# Shaping a nanobody against NusB

A site that mixes opposite charges with oily patches poses a chemical problem: a binder must cover the nonpolar surface without stranding a charge. The transcription antitermination protein NusB from Candidatus Coatesbacteria offered such a site, built from helices and a loop.

Target sequence: MTRRRLARESALQMLYQAELAGADGVRESYWSTRFPHPEVVEFADRLVERYFADPERIDGLVRENLENYRLERLGHIERALLRAALAEMLEGETPARVVIDEAVEIGRDYAGEEAVAIVNAVLDRAARKLGLL

Starting nanobody: QVQLVESGGGLVQAGGSLRLSCAASGYTLRIIQVGWYRQAPGKERELVAGIQKYEGDTYYADSVKGRFTISRDNAKNTVYLQMNSLKPEDTAVYYCAAIVLFGPSDRYWGQGTQVTVSS

This is the structural model for those sequences.
């Protein structure tokens, strides 16, 4: 769905901005100059809120599934992708394979093939450990 | 980066039509939204119409609904604003702006094109 892709891209951007400039007011700042469909706002905001409800758990899943790599050394886009995708997987509404495929496609568009390889590997391993694949 | 070039402005009589174009170049894959804004002398810049990256999601200010139509030609990286039934109060400099992801600036502006509607 094109609206779901836009919502995922929006959540990704909000997580990216929150990391670089702080989380306070990120939602209001992001949406204030945009004209999104309400479904896009609802879906994107839900992903961002799920990450901030338990960032230690989600970042912990990333750390456990990184191989020879520290979370802090990931690029900002890669880290935001992993955070948003794991937040969506833990929600349980979208099949994990769909979440991973969407994250890979977004990563290809915005971060390049090297980032895609890392994102795919970490998400695949995390999904299997969670019993979602 | 992203560069935007507007064209199509001019002088037109009330009731007439104009079509504005906004041609984008550079890192256009990162554009998620293009909007047309206008600024009349002594007034703040206002969003008039917008179109999102994906089909079906457009925006129009109440003052232009039913008269203006925004559209996109992805092959040309160009966004159009068809302005019909023009009124003198539509007189302004019209700017296009692109909202982008993951850039040093979240918005890029064109230089503007003048629209003047005579009574």
């Amino acid at each position: 769905m094109t609206r779901r892709r836009l919502a995922r891209e929006s959540a990704l951007q909000m997580l990216y901005q929150a990391e670089l400039a702080g989380a306070d007011g990120v939602r209001e700042s992001y949406w204030s100059t945009r004209f999104p469909h309400p479904e896009v706002v609802e879906f994107a905001d839900r992903l961002v809120e799920r990450y901030f409800a338990d960032p230690e758990r989600i970042d912990g899943l990333v750390r456990e599934n990184l191989e020879n790599y520290r979370l802090e050394r990931l690029g900002h886009i890669e880290r935001a992708l992993l955070r948003a995708a794991l937040a969506e997987m833990l929600e349980g509404e979208t099949p994990a394979r769909v979440v991973i495929d969407e994250a890979v496609e977004i990563g290809r568009d915005y971060a390049g093939e090297e980032a895609v390889a890392i994102v795919n590997a970490v998400l695949d391993r995390a999904a299997r450990k969670l019993g979602l694949l | 980066q992203v560069q935007l070039v507007e064209s199509g402005g001019g002088l037109v009589q009330a009731g007439g039509s104009l079509r504005l174009s906004c041609a984008a170049s550079g890192y256009t894959l990162r554009i998620i939204q293009v909007g047309w804004y206008r600024q009349a002398p002594g007034k703040e810049r206002e969003l008039v119409a917008g179109i999102q990256k994906y089909e079906g999601d457009t925006y129009y200010a109440d003052s232009v609904k039913g008269r203006f139509t925004i559209s996109r030609d992805n092959a040309k990286n160009t966004v159009y604003l068809q302005m019909n039934s023009l009124k003198p109060e539509d007189t302004a400099v019209y700017y296009c702006a692109a909202i982008v992801l993951f850039g040093p600036s979240d918005r890029y502006w064109g230089q503007g094109t003048q629209v003047t509607v005579s009574s």

Every structure and binding effect here came from a predictive model, so each is a plausible estimate rather than a measurement. Numbering runs sequentially along each chain, not by an antibody scheme. Changed positions always belong to the binder, and each variant was built on and compared with the best design so far.

## Along the target's loop

The first variant changed Q to D at position 52, G to D at 103 and R to I at 107. Q52 had hydrogen-bonded to the backbone of target F35, R107 had touched target T33, and G103 had no stable partner. The combination was predicted to be neutral and was set aside. D52 lost its bond while binder D106 gained a salt bridge to target R34, perhaps an even trade.

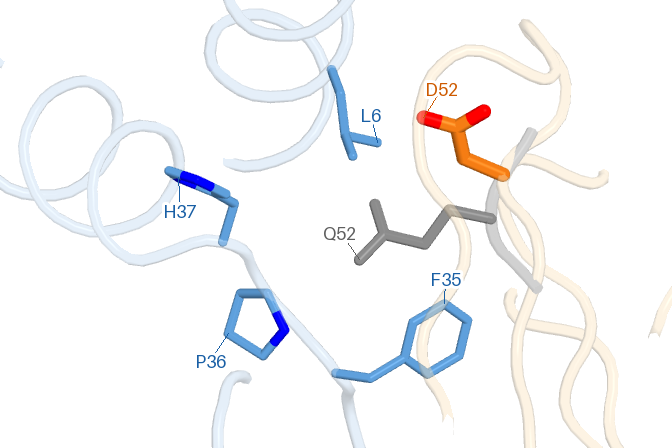
Q to D at 52 near target L6 and F35, with the old side chain gray, the new one orange and target residues blue. Each close-up shows one of several predicted models, with close polar atoms joined by dashes; the text counts only contacts that most of the models share.

Next came Q to E at position 33, which lay against target R34 and F35, and G to I at 56, which had no lasting contact. This variant ranked higher and was carried forward. E33 formed a salt bridge with R34, and I56 covered target T2 and R3. Either charge pairing or added packing could explain the gain.

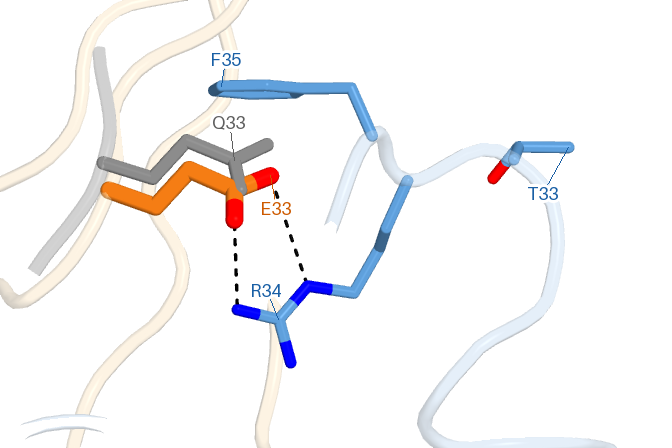
Q to E at 33, with target T33, R34 and F35.

## CDR3 and the helical pocket

Binder F102 sat in a pocket of target L12, Y16, I77 and Y110, while P104 and S105 grazed target Q17. Changing F to W at 102, P to E at 104 and S to N at 105 gave a large predicted loss. The model could not place the binder reliably, leaving no contacts to interpret.

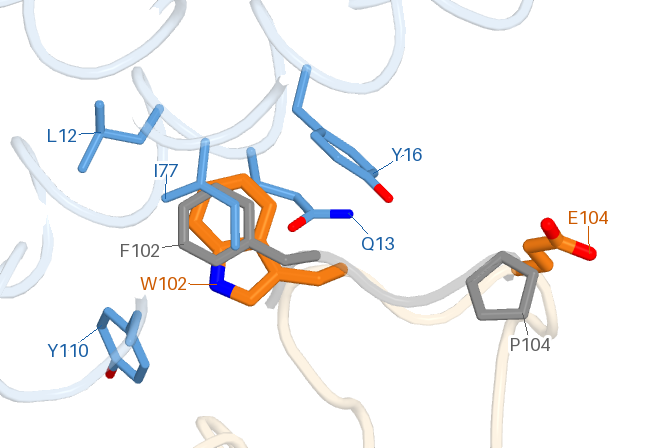
F to W at 102 and P to E at 104, with target L12, Y16 and Y110.

Another variant used just F to W at 102 and S to N at 105. It ranked lower. W102 still occupied the pocket, but binder E33 lost its salt bridge, suggesting that the larger ring disturbed the fit elsewhere.

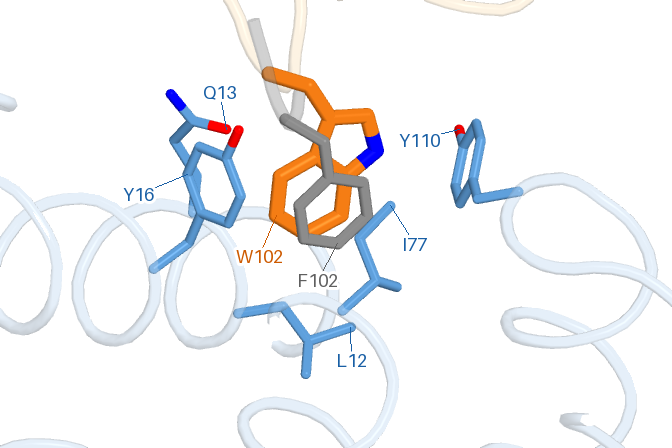
F to W at 102, with target L12, Y16, I77 and Y110.

F to W at 102 was then paired with R to L at 107, where arginine had hydrogen-bonded to target S32 and T33. Predicted affinity was lower. W102 also reached target A80, but L107 lost hold of the loop, which may have outweighed the extra packing.

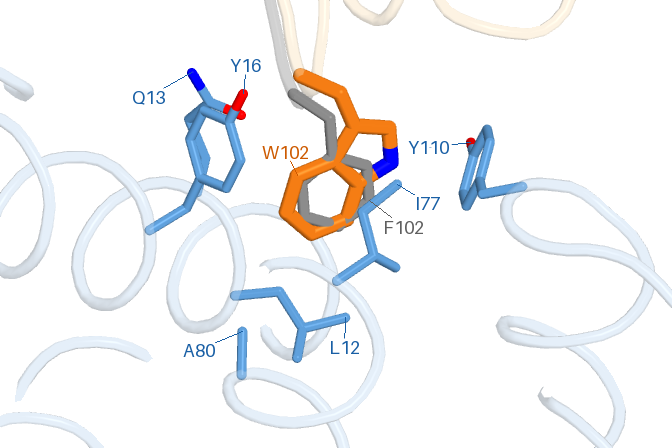
F to W at 102, with target Y16, I77, A80 and Y110.

The next variant combined Y to G at 54, Y to H at 59 and F to D in the pocket at 102. Y54 had contacted target T2, R5, L6 and E9, and Y59 had rested on target F35. It was predicted to bind far worse, with no dependable placement. Putting a charge in a nonpolar pocket was one likely cost.

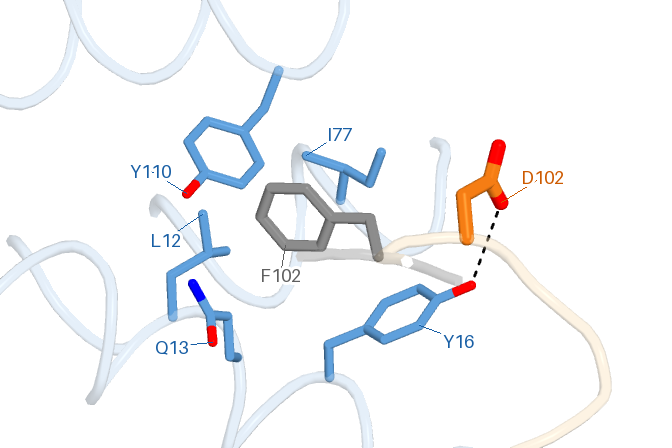
F to D at 102, with target L12, Y16, I77 and Y110.

P to E at 104 and S to N at 105, both at the edge of target Q17, were then tried by themselves. The result was a large predicted gain, and both were kept. E104 bonded to Q17 through its backbone and lay against target L20, while binder V100 gained a backbone bond to target Q13. Replacing proline frees a backbone NH and may have let the loop settle. This also implicated W102 in the earlier triple change's loss.

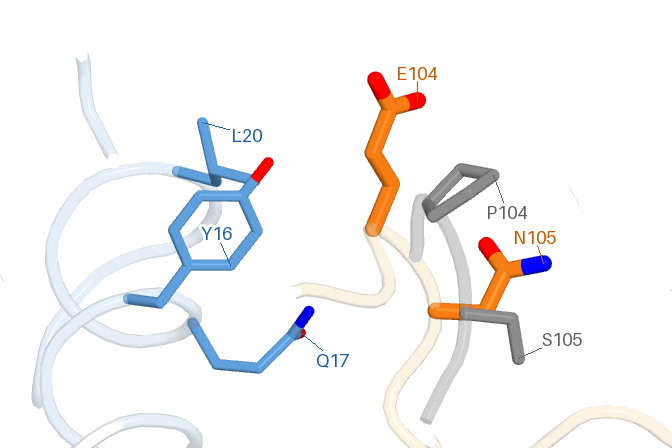
P to E at 104 and S to N at 105, with target Y16, Q17 and L20.

## Around target E9 and F35

Binder I32 touched target E9, and K53 formed a salt bridge with it. Changing I to E at 32 and K to D at 53 was predicted to be strongly deleterious. No convincing complex emerged, plausibly because the new acids repelled E9.

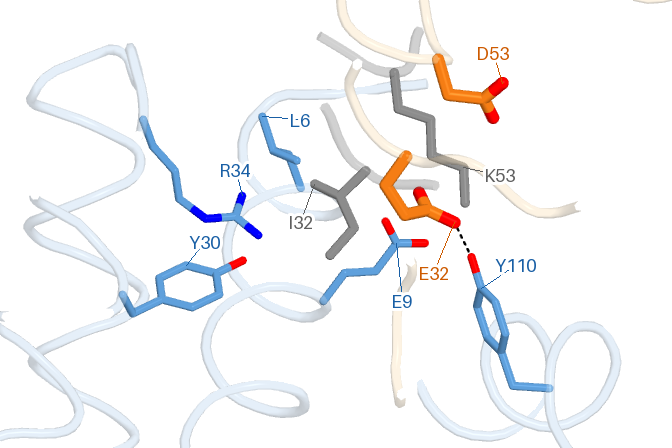
I to E at 32 and K to D at 53, with target L6, E9 and R34.

The following variant changed I to L at 32, beside target E9; I to V at 51, which brushed target F35; and L to R at 101, which lay against E9 and target Y110. It ranked far lower. The binder shifted, and R101 only grazed target Q13. Arginine probably could not replace leucine's packing, despite the nearby acid.

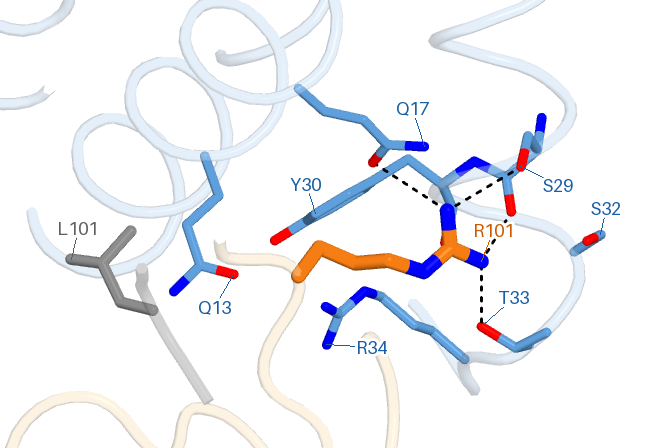
L to R at 101, with the old binder overlaid on the new pose near target Q13 and R34.

Binder I56 covered target T2 and R3, and Y59 leaned on target F35. With I to F at 56 and Y to R at 59, predicted affinity was much lower. R59 still met F35, but F56 lost contact and binder E33's salt bridge broke as the binder moved. The ring may have fitted poorly.

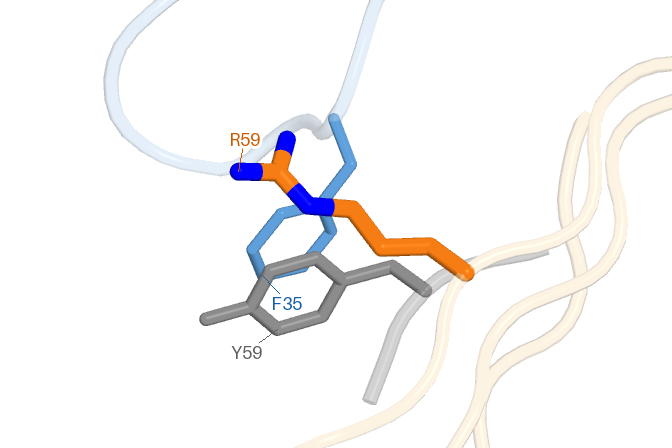
Y to R at 59, with target F35.

Then came D to S at 57, Y to H at 59 and R to K at 107. D57 had paired with target R3, Y59 had touched target F35, and R107 had bonded to the backbone of target S29, Y30 and S32. A large predicted loss followed. S57 bonded to F35's backbone instead, H59 stayed against F35, and K107 merely skimmed target T33. Lysine probably could not reproduce arginine's spread of hydrogen bonds, and losing the R3 pairing may also have hurt.

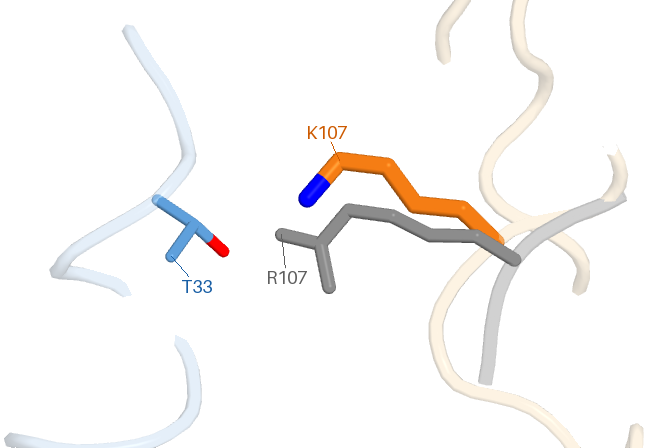
R to K at 107, with the old binder overlaid on the new pose near target T33.

G to D at 50, near target F35, accompanied L to I at 101, against target E9 and Y110. The variant was predicted to bind much worse. I101 kept those contacts, but D50 found no partner, and binder E33 and Q52 left F35. The added acid may have disrupted that patch.

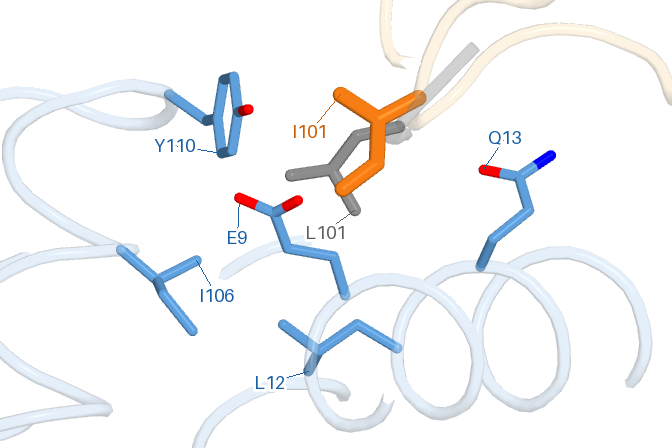
L to I at 101, with target E9, Q13 and Y110.

## Between the loop and the helices

Another variant changed E to Q at 33, N to S at 105 and R to L at 107. The old residues had, respectively, paired with target R34, skimmed target Q13 and Q17, and gripped the target backbone near S32. It ranked far lower. The binder shifted, Q33 touched R34 without a salt bridge, and S105 and L107 lost contact. Removing these polar anchors together was the likely cause.

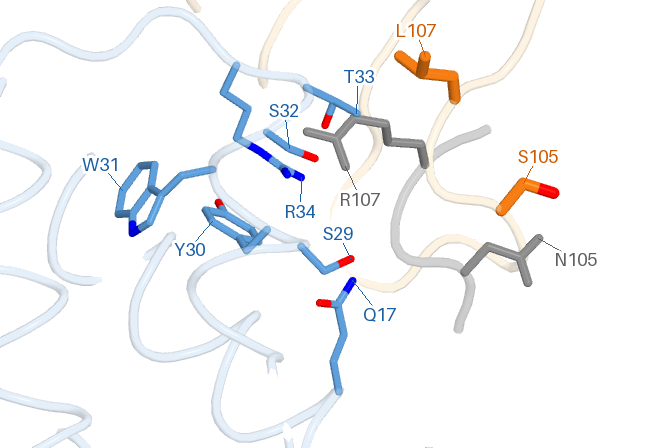
R to L at 107 and N to S at 105, with target Q17, S29, Y30 and S32.

T to G at 58, L to Y at 101 and N to R at 105 came next. T58 had grazed target F35, L101 had met target E9 and Y110, and N105 had brushed target Q13 and Q17. Predicted affinity fell sharply, and the placement was too uncertain to show why.

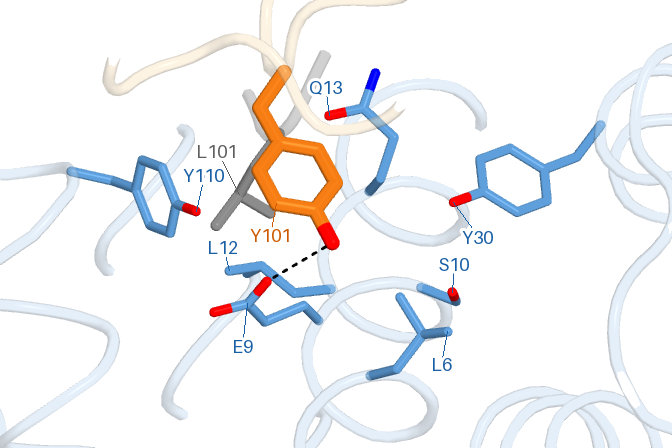
L to Y at 101, with target E9, Q13 and Y110.

E to Y at 33, F to Y at 102 and R to H at 107 altered the partner of target R34, the pocket residue and the grip on the target backbone. Together they were predicted to be highly deleterious. No reliable complex formed, and any of these changes could have been responsible.

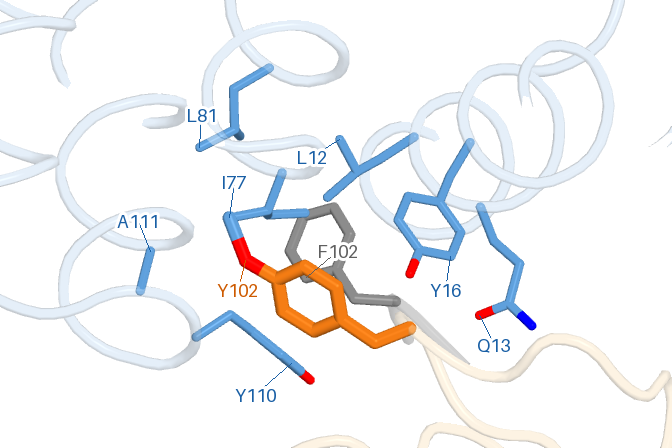
F to Y at 102, with target L12, Y16, I77 and Y110.

## The rim and its neighbors

The next changes were L to F at 29, Y to Q at 54 and D to T at 106. L29's backbone had bonded to target Y110, Y54 had touched target T2 and R5, and D106 had bonded to target S29. The variant was predicted to bind better and was adopted. T106 kept its bond and added packing against S29, while F29 and Q54 made only glancing contact. Threonine may have helped, but the contacts did not clearly explain the gain.

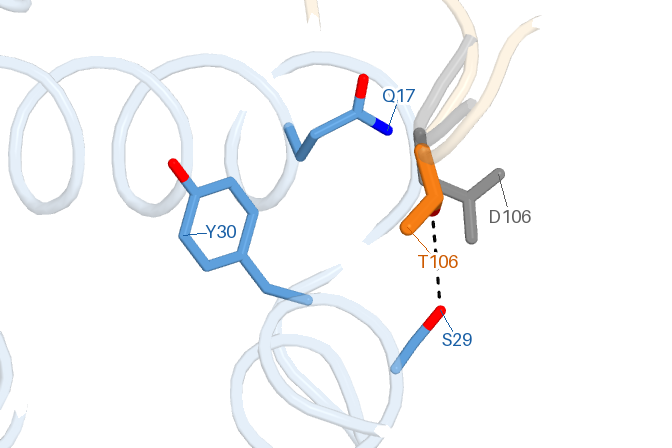
D to T at 106, with target Q17, S29 and Y30.

Binder Y59 rested on target F35, and L101 on target E9, Q13 and Y110. Y to F at 59 with L to K at 101 produced a large predicted loss. The binder shifted and both positions lost contact, perhaps because charged lysine suited leucine's nonpolar seat poorly.

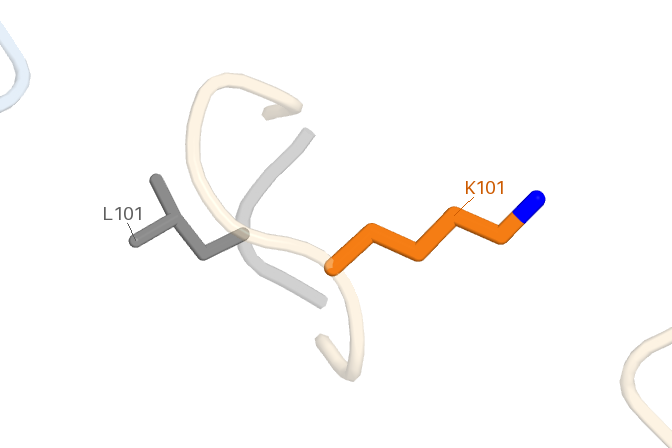
L to K at 101, with the old binder overlaid on the new pose and no target residue close enough to draw.

## What the site favored

The best design overall carried F29, E33, Q54, I56, E104, N105 and T106. It ranked far higher than the start, with a confidently modelled interface.

Final nanobody: QVQLVESGGGLVQAGGSLRLSCAASGYTFRIIEVGWYRQAPGKERELVAGIQKQEIDTYYADSVKGRFTISRDNAKNTVYLQMNSLKPEDTAVYYCAAIVLFGENTRYWGQGTQVTVSS

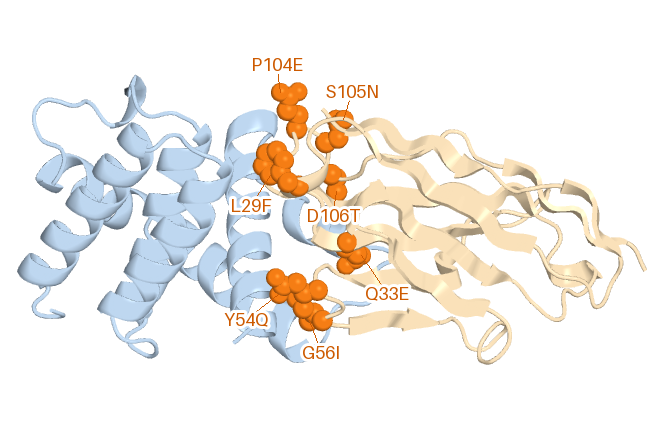
The final complex, with the target pale blue, the binder pale orange and changed side chains as orange spheres.

The predictions favored a nonpolar CDR3 center, with binder F102 in the pocket and L101 against target Y110. Around it they favored complementary charges: binder E33 with target R34, K53 with target E9, and D57 with target R3. Binder R107 held the target's backbone, I56 and Y59 supplied packing, and E104 with N105 was preferred over proline and serine.

Every variant replacing binder L101, F102 or Y59 ranked lower, although always alongside other changes, so these preferences remain inferences. The predictions argued against enlarging or charging the nonpolar center, placing acids beside target E9, and giving up R107's backbone bonds once they had formed.